# Reading a Tyrosine-Rich Surface: A Nanobody against a Beta Helix Domain

## Two tyrosines and their surroundings

The most distinctive feature of this site is a pair of neighboring tyrosines in a helical stretch of the target, a right-handed beta helix domain-containing protein from Clostridium. A tyrosine offers a broad aromatic face for hydrophobic contact and a hydroxyl group for hydrogen bonding, so a binder can use it in two ways. The binder here is a nanobody, a single antibody domain that meets its target mainly through three loops, CDR1, CDR2 and CDR3. Every structure and every verdict below is computed; none has been measured in a laboratory.

Target sequence: MAVIYMGVYLPDGRCNYPIFNNIIFENNTIIDCPKLAFYLSSCSDIFILNNTIINPNTETFNGRVYGSSQNELPIYDEYYQGTIEIVKAKDVVVENNERIEYVDTYSNGIYFEKENTSNITVKNNYGFI

Starting nanobody sequence: QVQLQESGGGLVQAGGSLRLSCAAAGRISGLFSMGWFRQAPGKEREFVGTMLWKRGSTYYADSVKGRFIISRDNAKNTVYLQMNSLKPEDTAVYYCAALFIDRGTRERTQYWGQGTQVTVSS

Here is the predicted structure of the unmutated complex.
């Protein structure tokens, strides 16, 4: 599970409405989190600013494998998950965050779902590529 | 677009070794993994193995574990398949594949090489 997890489950999936609103995560240092740092769903007006994330994504996540053995290269879930995940969310700013690896990690990145997000700003973040 | 060029195929006696190479040219941003499939005459194409590009983690089909080793040269964007202890059953056209995943949208795009023939005689 993420260090910061926002989301509401309904019987048929994640909630589309922004339950969590107007939250600022700034100037934090997150150290040695074995999974991702932020998972944002069911939210709006979220600001992730000037945080330092050290050694995230060091453990497997769910262990799911995607893709077929005949025509598609497999995707292992722990290598597919980012450090910051933005799923059913709007008006999110992810800015001036730094990701630092002193140990091997499985994955990186700041991902957002194209069809379920809007007005996502991602700029001046370092170490997530 | 990305182009994949395989090389290193040929004829080898059972018990022998071959090393395949696959070089990626073109836009390489978003490269997630490179790997190998094979297709023997009259059979379905099957997964052989893959290397995840961030950390170089490798995964193999059971039929080749312990005999095949995937390695890479990051500077050349090239993946290699070292095939040891070859058996007649390894005879196939070997295909390189590269999987790209868009960082923002997670859109997947997979490219294929043209294939290279490996023939293992008894």
């Amino acid at each position: 599970m993420a260090v910061i997890y926002m989301g509401v489950y309904l019987p048929d999936g994640r909630c589309n409405y922004p339950i969590f609103n107007n939250i600022i995560f700034e100037n934090n240092t997150i150290i040695d989190c074995p999974k991702l740092a932020f998972y944002l769903s069911s939210c709006s007006d979220i600001f992730i600013l000037n945080n330092t994330i050290i050694n995230p994504n060091t453990e497997t996540f769910n262990g799911r494998v995607y893709g077929s053995s005949q025509n598609e290269l497999p995707i292992y879930d722990e290598y597919y998950q980012g450090t910051i995940e933005i799923v059913k969310a709007k008006d999110v700013v992810v800015e001036n965050n730094e990701r630092i690896e002193y140990v091997d990690t499985y994955s990186n990145g700041i991902y957002f779902e194209k069809e379920n997000t809007s007005n996502i700003t991602v700029k001046n973040n370092y170490g997530f590529i | 677009q990305v182009q994949l060029q395989e090389s290193g195929g040929g004829l080898v006696q059972a018990g022998g070794s071959l090393r395949l190479s696959c070089a990626a040219a073109g836009r390489i941003s978003g490269l997630f993994s490179m790997g190998w499939f094979r297709q023997a005459p009259g059979k379905e194409r099957e997964f052989v193995g893959t290397m995840l590009w961030k950390r170089g983690s490798t995964y193999y089909a059971d039929s080749v574990k312990g005999r095949f080793i995937i390695s890479r040269d990051n500077a050349k964007n090239t993946v290699y398949l070292q095939m040891n202890s070859l058996k007649p059953e390894d005879t196939a056209v070997y295909y390189c594949a590269a999987l790209f995943i868009d960082r923002g949208t997670r859109e997947r795009t997979q490219y294929w090489g043209q294939g290279t023939q490996v023939t293992v005689s008894s």

Residues are numbered sequentially along each chain, not by an antibody scheme. The two tyrosines are the target's Tyr79 and Tyr80. In the starting model, the binder's Phe32 (CDR1) lies against both, together with the target's Ile75, while Leu52 and Ser57 (CDR2) also reach Tyr79. Charged pairs flank this area: the binder's Lys54 with the target's Glu101, and the binder's Arg106 with the target's Glu85. The nanobody framework contributes too, with Phe37, Glu44, Arg45 and Phe47 meeting the target's loop from Ser69 to Pro74.

In each trial, one or more changes are made to the best design so far, called the parent.

## CDR2 and the tip of CDR3

Trial 1 makes the change p.Arg55Ser in CDR2. It is disfavored by the calculation, and the parent stays. Arg55 rests against the target's Thr105; Ser55 instead contacts and hydrogen-bonds to the target's Tyr79. Serine is probably too short to replace the long arginine chain near Thr105, and the new hydrogen bond does not make up the difference.

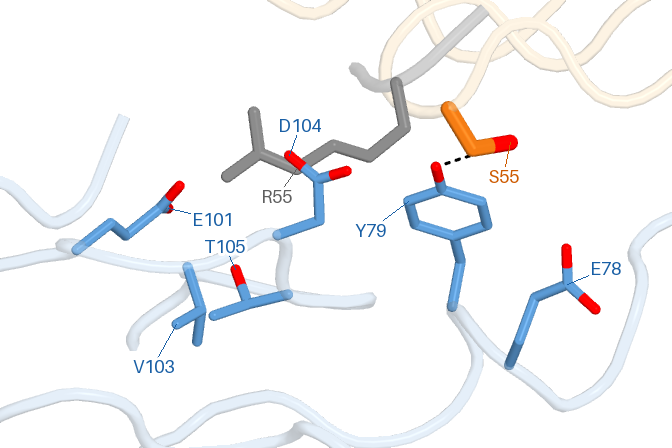
Close-up of p.Arg55Ser near the target's Tyr79 and Thr105, with the old side chain in gray, the new one in orange and the target's residues in blue. Throughout, dashed lines are the polar contacts of just the one model drawn; the description keeps to bonds found in a majority of the models.

Trial 2 makes the change p.Arg103Lys, in CDR3. The modelled interaction gets weaker, so the parent is kept. Both side chains are positively charged, and both hydrogen-bond to the target's Asn108. The contacts therefore leave the result unexplained.

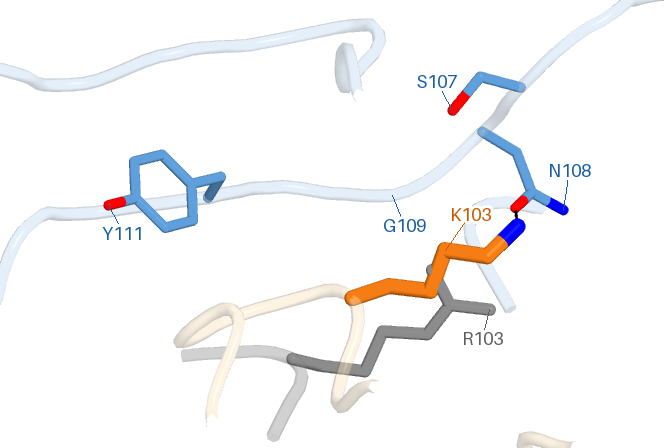
Close-up of p.Arg103Lys near the target's Asn108 and Tyr111.

Trial 3 makes the change p.Leu52Ile in CDR2. It is superior by the score and becomes the new parent. Leu52 touches the target's Tyr76 and Tyr79; Ile52 keeps only Tyr79, and elsewhere the binder's Ile101 loses its contact with Tyr80. A shorter list of contacts does not explain a better result, but isoleucine does keep a hydrophobic surface against Tyr79.

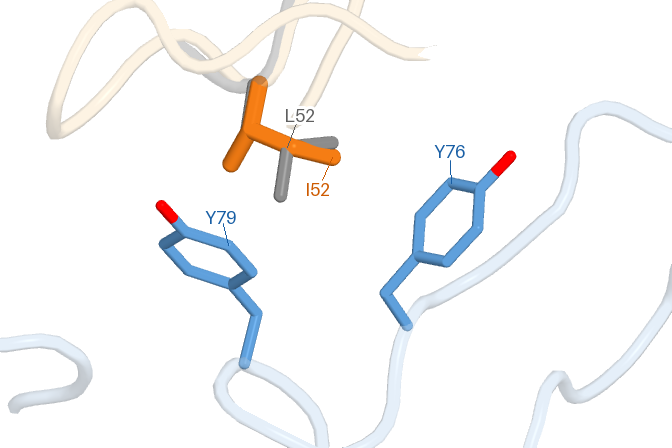
Close-up of p.Leu52Ile near the target's Tyr76 and Tyr79.

## Around the target's Tyr79 and Lys114

Trial 4 combines p.Gly35Asn + p.Ile52Leu + p.Tyr59Phe, the first in CDR1 and the others in CDR2. The set is predicted to impair binding severely, and the parent stands. In the parent, Gly35 only grazes the target's Leu73, Ile52 lies against Tyr79, and Tyr59 contacts Tyr76 and hydrogen-bonds to Glu78. The variant has no reliably modelled placement, so its contacts cannot be read. Phenylalanine lacks the hydroxyl that Tyr59 uses, which may contribute, but the three changes cannot be separated.

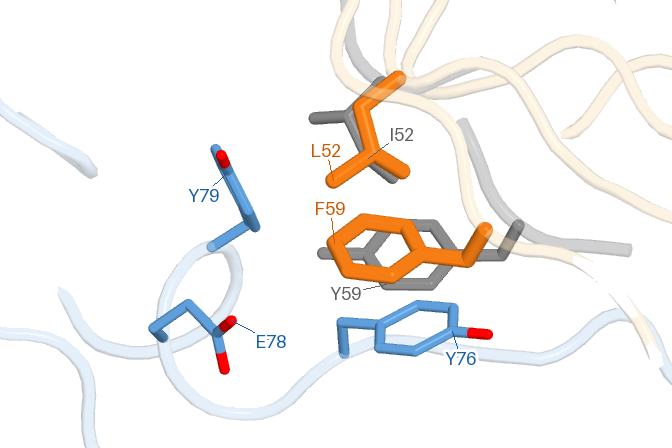
Close-up of p.Ile52Leu and p.Tyr59Phe near the target's Tyr76, Glu78 and Tyr79.

Trial 5 makes the change p.Thr105Leu in CDR3. The calculation sees practically no difference, and the parent is retained. Thr105 touches the target's Phe112; Leu105 does the same and adds Lys114. The larger hydrophobic side chain gains a contact, but apparently one of little value.

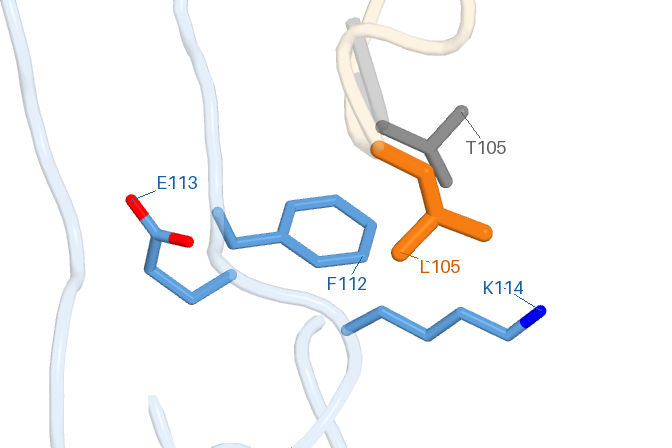
Close-up of p.Thr105Leu near the target's Phe112 and Lys114.

Trial 6 makes the change p.Arg55Trp in CDR2. It is strongly disfavored by the calculation, leaving the parent in place. Arg55 now contacts the target's Tyr79, Thr105 and Tyr106, whereas the tryptophan variant cannot be placed with confidence. A bulky, rigid aromatic group is probably a poor substitute for a long, flexible chain here, just as short serine is.

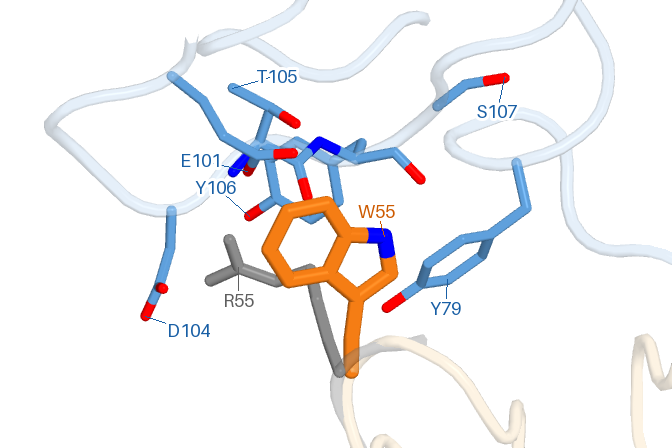
Close-up of p.Arg55Trp laid onto the earlier design's pose, near the target's Tyr79, Thr105 and Tyr106.

## Three loops around Ile75 and Tyr79

Trial 7 combines p.Ile52Thr + p.Lys54Ile + p.Ala97Ser, two changes in CDR2 and one in CDR3. By the score the set is far inferior, and the parent continues. Before the changes, Ile52 lies against the target's Tyr79 and Ala97 against Leu73. Lys54 forms a salt bridge with Glu101, hydrogen-bonds to Thr105 and touches the stretch from Thr105 to Asn108, despite the like charge of the target's Arg99 nearby. The variant's pose is too uncertain to interpret. Isoleucine cannot form Lys54's salt bridge, a plausible part of the loss, though the trial does not isolate it.

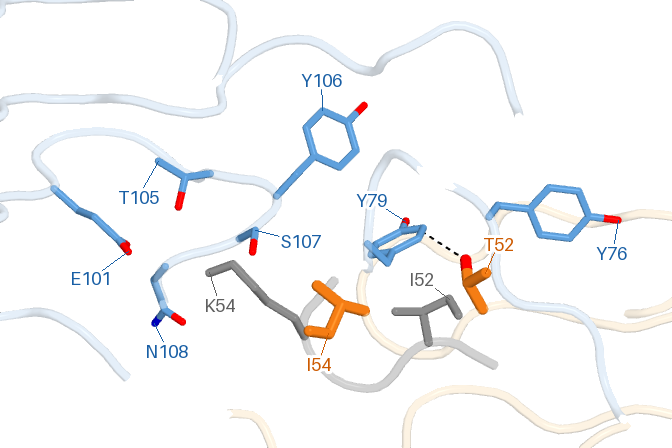
Close-up of p.Ile52Thr and p.Lys54Ile near the target's Tyr79, Glu101 and Thr105.

Trial 8 makes the change p.Phe32Leu in CDR1. The modelled interaction gets much weaker, and the parent is unchanged. Phe32 lies against the target's Ile75 and Tyr79; with leucine, the model finds no dependable placement. Leucine is hydrophobic but smaller and not aromatic, which suggests that the ring itself matters here.

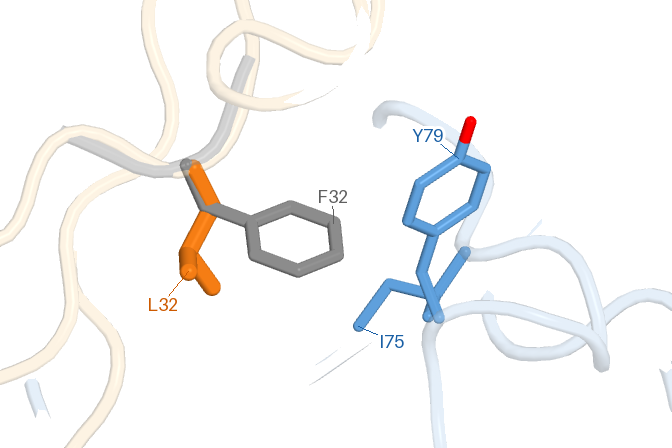
Close-up of p.Phe32Leu laid onto the earlier design's pose, near the target's Ile75 and Tyr79.

Trial 9 combines p.Arg55Tyr + p.Ala98Phe + p.Gln110Ile, the first in CDR2 and the others in CDR3. Binding is predicted to be greatly impaired, so the parent remains. Arg55 contacts the target's Tyr79, Thr105 and Tyr106, Ala98 makes only slight contact with Leu73, and the Gln110 side chain hydrogen-bonds to the backbone of Asn71 and Leu73. None of the replacements can be located reliably. Isoleucine has no polar group to keep Gln110's hydrogen bonds, a likely cost, but the blame cannot be divided among the three.

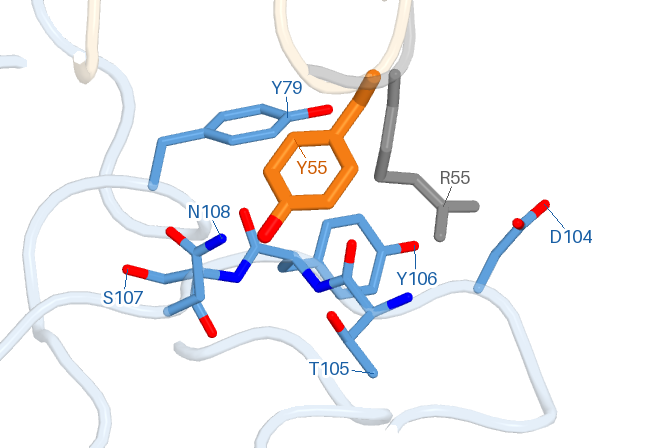
Close-up of p.Arg55Tyr laid onto the earlier design's pose, near the target's Tyr79, Thr105 and Tyr106.

## Along CDR3 and back to Tyr79

Trial 10 makes the change p.Arg108Asn in CDR3. It is inferior by the score, and the parent holds its place. Arg108 forms a salt bridge with the target's Glu72 and lies against Ile75; Asn108 of the binder has only a faint contact with Ile75. The binder's Lys54 also loses its contact with the target's own Asn108, while its close approach to the like-charged Arg99 disappears. Asparagine is uncharged and cannot replace the salt bridge, which probably contributes to the loss.

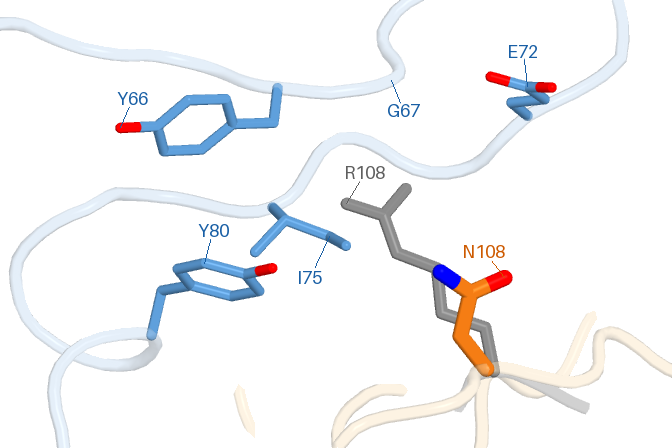
Close-up of p.Arg108Asn near the target's Glu72 and Ile75.

Trial 11 combines p.Ile52Tyr + p.Ser57Thr + p.Leu99Phe, two changes in CDR2 and one in CDR3. The calculation disfavors the combination, and the parent is not replaced. Tyr52 gains side-chain hydrogen bonds to the backbone of the target's Pro74 and Tyr76 and touches Ile75, Tyr76 and Tyr79. Thr57 keeps the hydrogen bond to Tyr79 and adds contact with it, while Phe99 exchanges Leu73 for Glu72 and keeps Ile75. Elsewhere, Arg55 loses Tyr79, Arg103 loses its hydrogen bond to the backbone of Ile129, and Arg108 loses Ile75. These scattered losses may outweigh the local gains, but no single change can be held responsible.

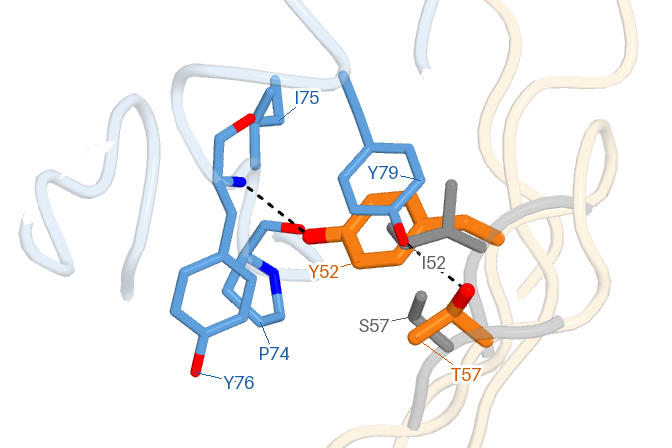
Close-up of p.Ile52Tyr and p.Ser57Thr near the target's Pro74, Ile75, Tyr76 and Tyr79.

Trial 12 makes the change p.Glu107Lys in CDR3. It is predicted to impair binding, and the parent carries on. Glu107 forms a salt bridge with the target's Lys114, whereas Lys107 has no lasting contact with the target. Phe47 gains contact with Ser69, and Tyr59 loses its hydrogen bond to Glu78. The simplest reading is that an attraction between opposite charges gives way to repulsion between like ones.

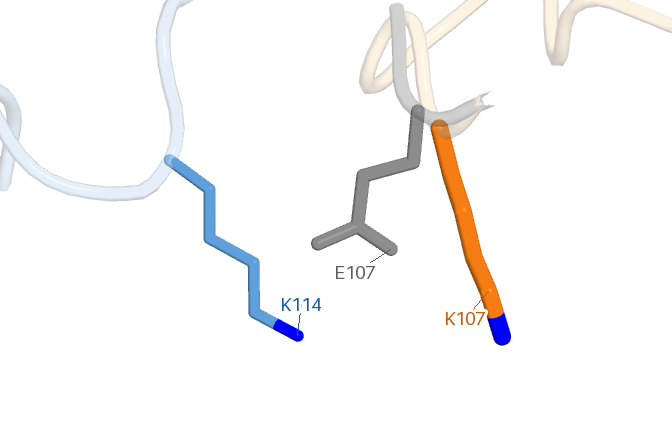
Close-up of p.Glu107Lys near the target's Lys114.

Trial 13 makes the change p.Arg103Lys in CDR3, already tried in trial 2 but now in a parent with Ile52. This time it is favored by the calculation and becomes the new parent. Arg103 contacts the target's Ile129 and hydrogen-bonds to its backbone; Lys103 keeps the contact but not the hydrogen bond. The contacts do not explain the gain. The reversal may reflect the altered parent or uncertainty in the calculation.

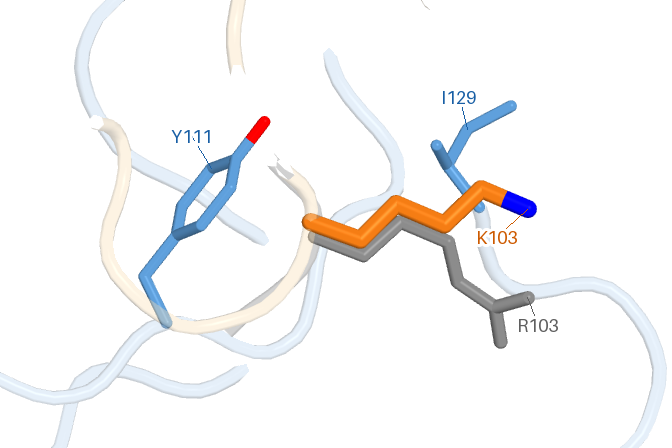
Close-up of p.Arg103Lys near the target's Tyr111 and Ile129.

Trial 14 makes the change p.Asp102Glu in CDR3. The score is essentially level, and the parent stays. Either acid makes only marginal contact with the target's Tyr111. Elsewhere, Ile101 moves from Ile75 to Tyr80, while hydrogen bonds from Arg45 to Asn71 and from Arg106 to the Tyr80 side chain disappear. Preserving the negative charge at a peripheral position plausibly changes little.

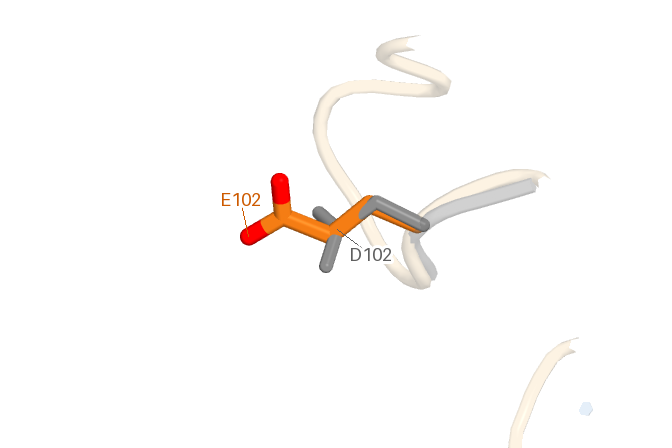
Close-up of p.Asp102Glu, with no target residue close enough to be drawn.

## From Leu73 and Pro74 to Glu85

Trial 15 combines p.Thr50Ser + p.Lys54Arg + p.Arg106Asp, two changes in CDR2 and one in CDR3. The set is far inferior by the score, and the parent persists. Thr50 touches the target's Pro74, Lys54 forms its salt bridge with Glu101, and Arg106 pairs with Glu85 while its side chain also hydrogen-bonds to the Tyr80 backbone. The variant's position is unresolved. Aspartate would place a negative charge where Arg106 meets negative Glu85, a probable source of trouble, although the other two changes may also matter.

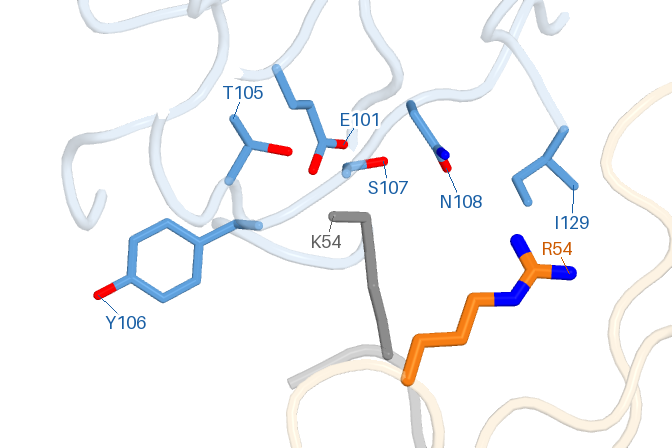
Close-up of p.Lys54Arg laid onto the earlier design's pose, near the target's Glu101, Thr105 and Asn108.

Trial 16 combines p.Thr50Ile + p.Ile101Leu + p.Asp102Met, the first in CDR2 and the others in CDR3. The set is predicted to improve binding and becomes the new parent. Ile50 touches the target's Leu73 as well as Pro74, Leu101 contacts Tyr80 where Ile101 met Ile75, and Met102 still only skims Tyr111. Ser57 and Tyr59 gain interactions with Tyr79. In exchange, Leu99 loses Leu73, Arg106 its hydrogen bond to the Tyr80 side chain, and Arg108 its salt bridge with Glu72. Added hydrophobic surface at position 50 may help, but the gain belongs to the set.

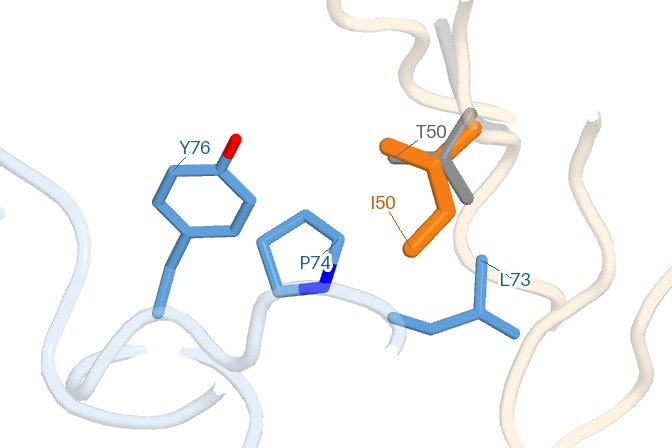
Close-up of p.Thr50Ile near the target's Leu73, Pro74 and Tyr76.

Trial 17 combines p.Ser57Glu + p.Thr105Ser + p.Arg106Met, the first in CDR2 and the others in CDR3. The modelled interaction becomes much weaker, and the parent is kept. Ser57 contacts and hydrogen-bonds to the target's Tyr79, Thr105 touches Phe112 and Lys114, and Arg106 pairs with Glu85. The variant yields no trustworthy pose. Methionine is uncharged and cannot maintain the pairing with Glu85, which may explain part of the loss; the trial cannot say how much.

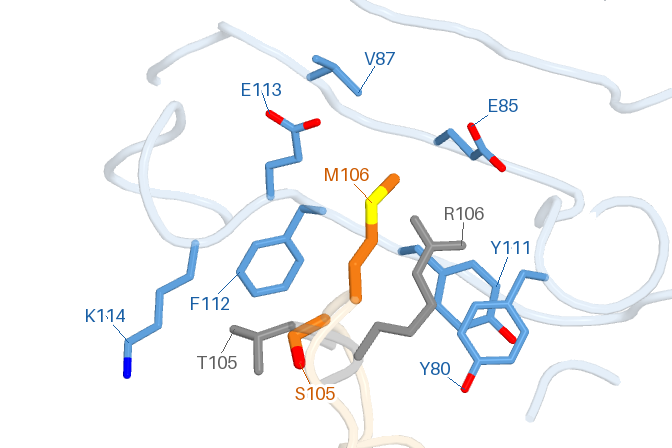
Close-up of p.Thr105Ser and p.Arg106Met near the target's Tyr80, Glu85, Phe112 and Lys114.

## The resulting interface

The best design is the one from trial 16. It carries p.Thr50Ile + p.Leu52Ile + p.Ile101Leu + p.Asp102Met + p.Arg103Lys, and the calculation ranks it far above the starting nanobody, with a confidently modelled interface.

Final nanobody sequence: QVQLQESGGGLVQAGGSLRLSCAAAGRISGLFSMGWFRQAPGKEREFVGIMIWKRGSTYYADSVKGRFIISRDNAKNTVYLQMNSLKPEDTAVYYCAALFLMKGTRERTQYWGQGTQVTVSS

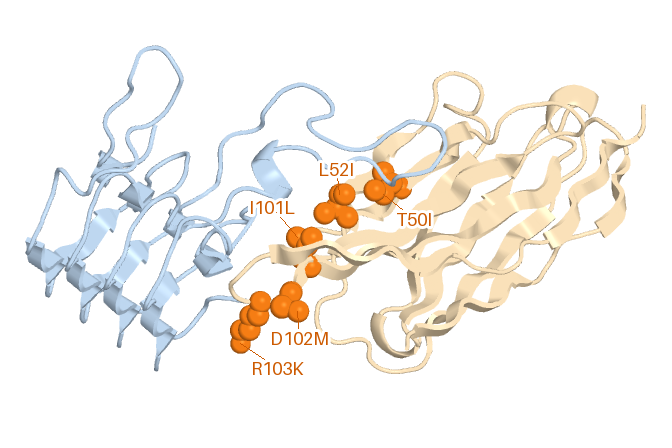
The whole final complex, with the target in pale blue, the binder in pale orange and the side chains that differ from the start as orange spheres.

## What this target wants from a binder

Around the target's Ile75 and Tyr79, the predictions favor an aromatic ring at binder position 32 and a compact hydrophobic residue at position 52. Phenylalanine is strongly preferred to leucine at 32, and isoleucine is preferred to leucine at 52. Threonine and tyrosine at 52 appear only in unsuccessful combinations, so their separate effects are unknown. Isoleucine at 50, facing Leu73 and Pro74, belongs to a favored set but is not proven alone.

Near Thr105 and Tyr106 of the target, the predictions favor the long, flexible arginine at position 55. Serine and tryptophan each do worse there, and tyrosine fails in company.

Charge should complement the target. Glu107 opposite Lys114 is supported by a single change. Lys54 opposite Glu101 and Arg106 opposite Glu85 are sensible to keep, but their replacements were tested only in groups. Arg108 is preferred to asparagine, yet the best design does without its salt bridge to Glu72, so that bridge is not indispensable.

Polar side chains at 57, 59 and 110 supply hydrogen bonds worth preserving, again with evidence only from combinations. Positions 102 and 105 look more tolerant: glutamate at 102 and leucine at 105 make little difference. Lysine at 103 depends on its background or on the uncertainty of the calculation.

Overall, the predictions advise against losing the ring at 32, shortening or stiffening the side chain at 55, and placing like charges together at Lys114. They also caution against counting contacts as a guide to success: some favored changes lose contacts, and some disfavored ones gain them.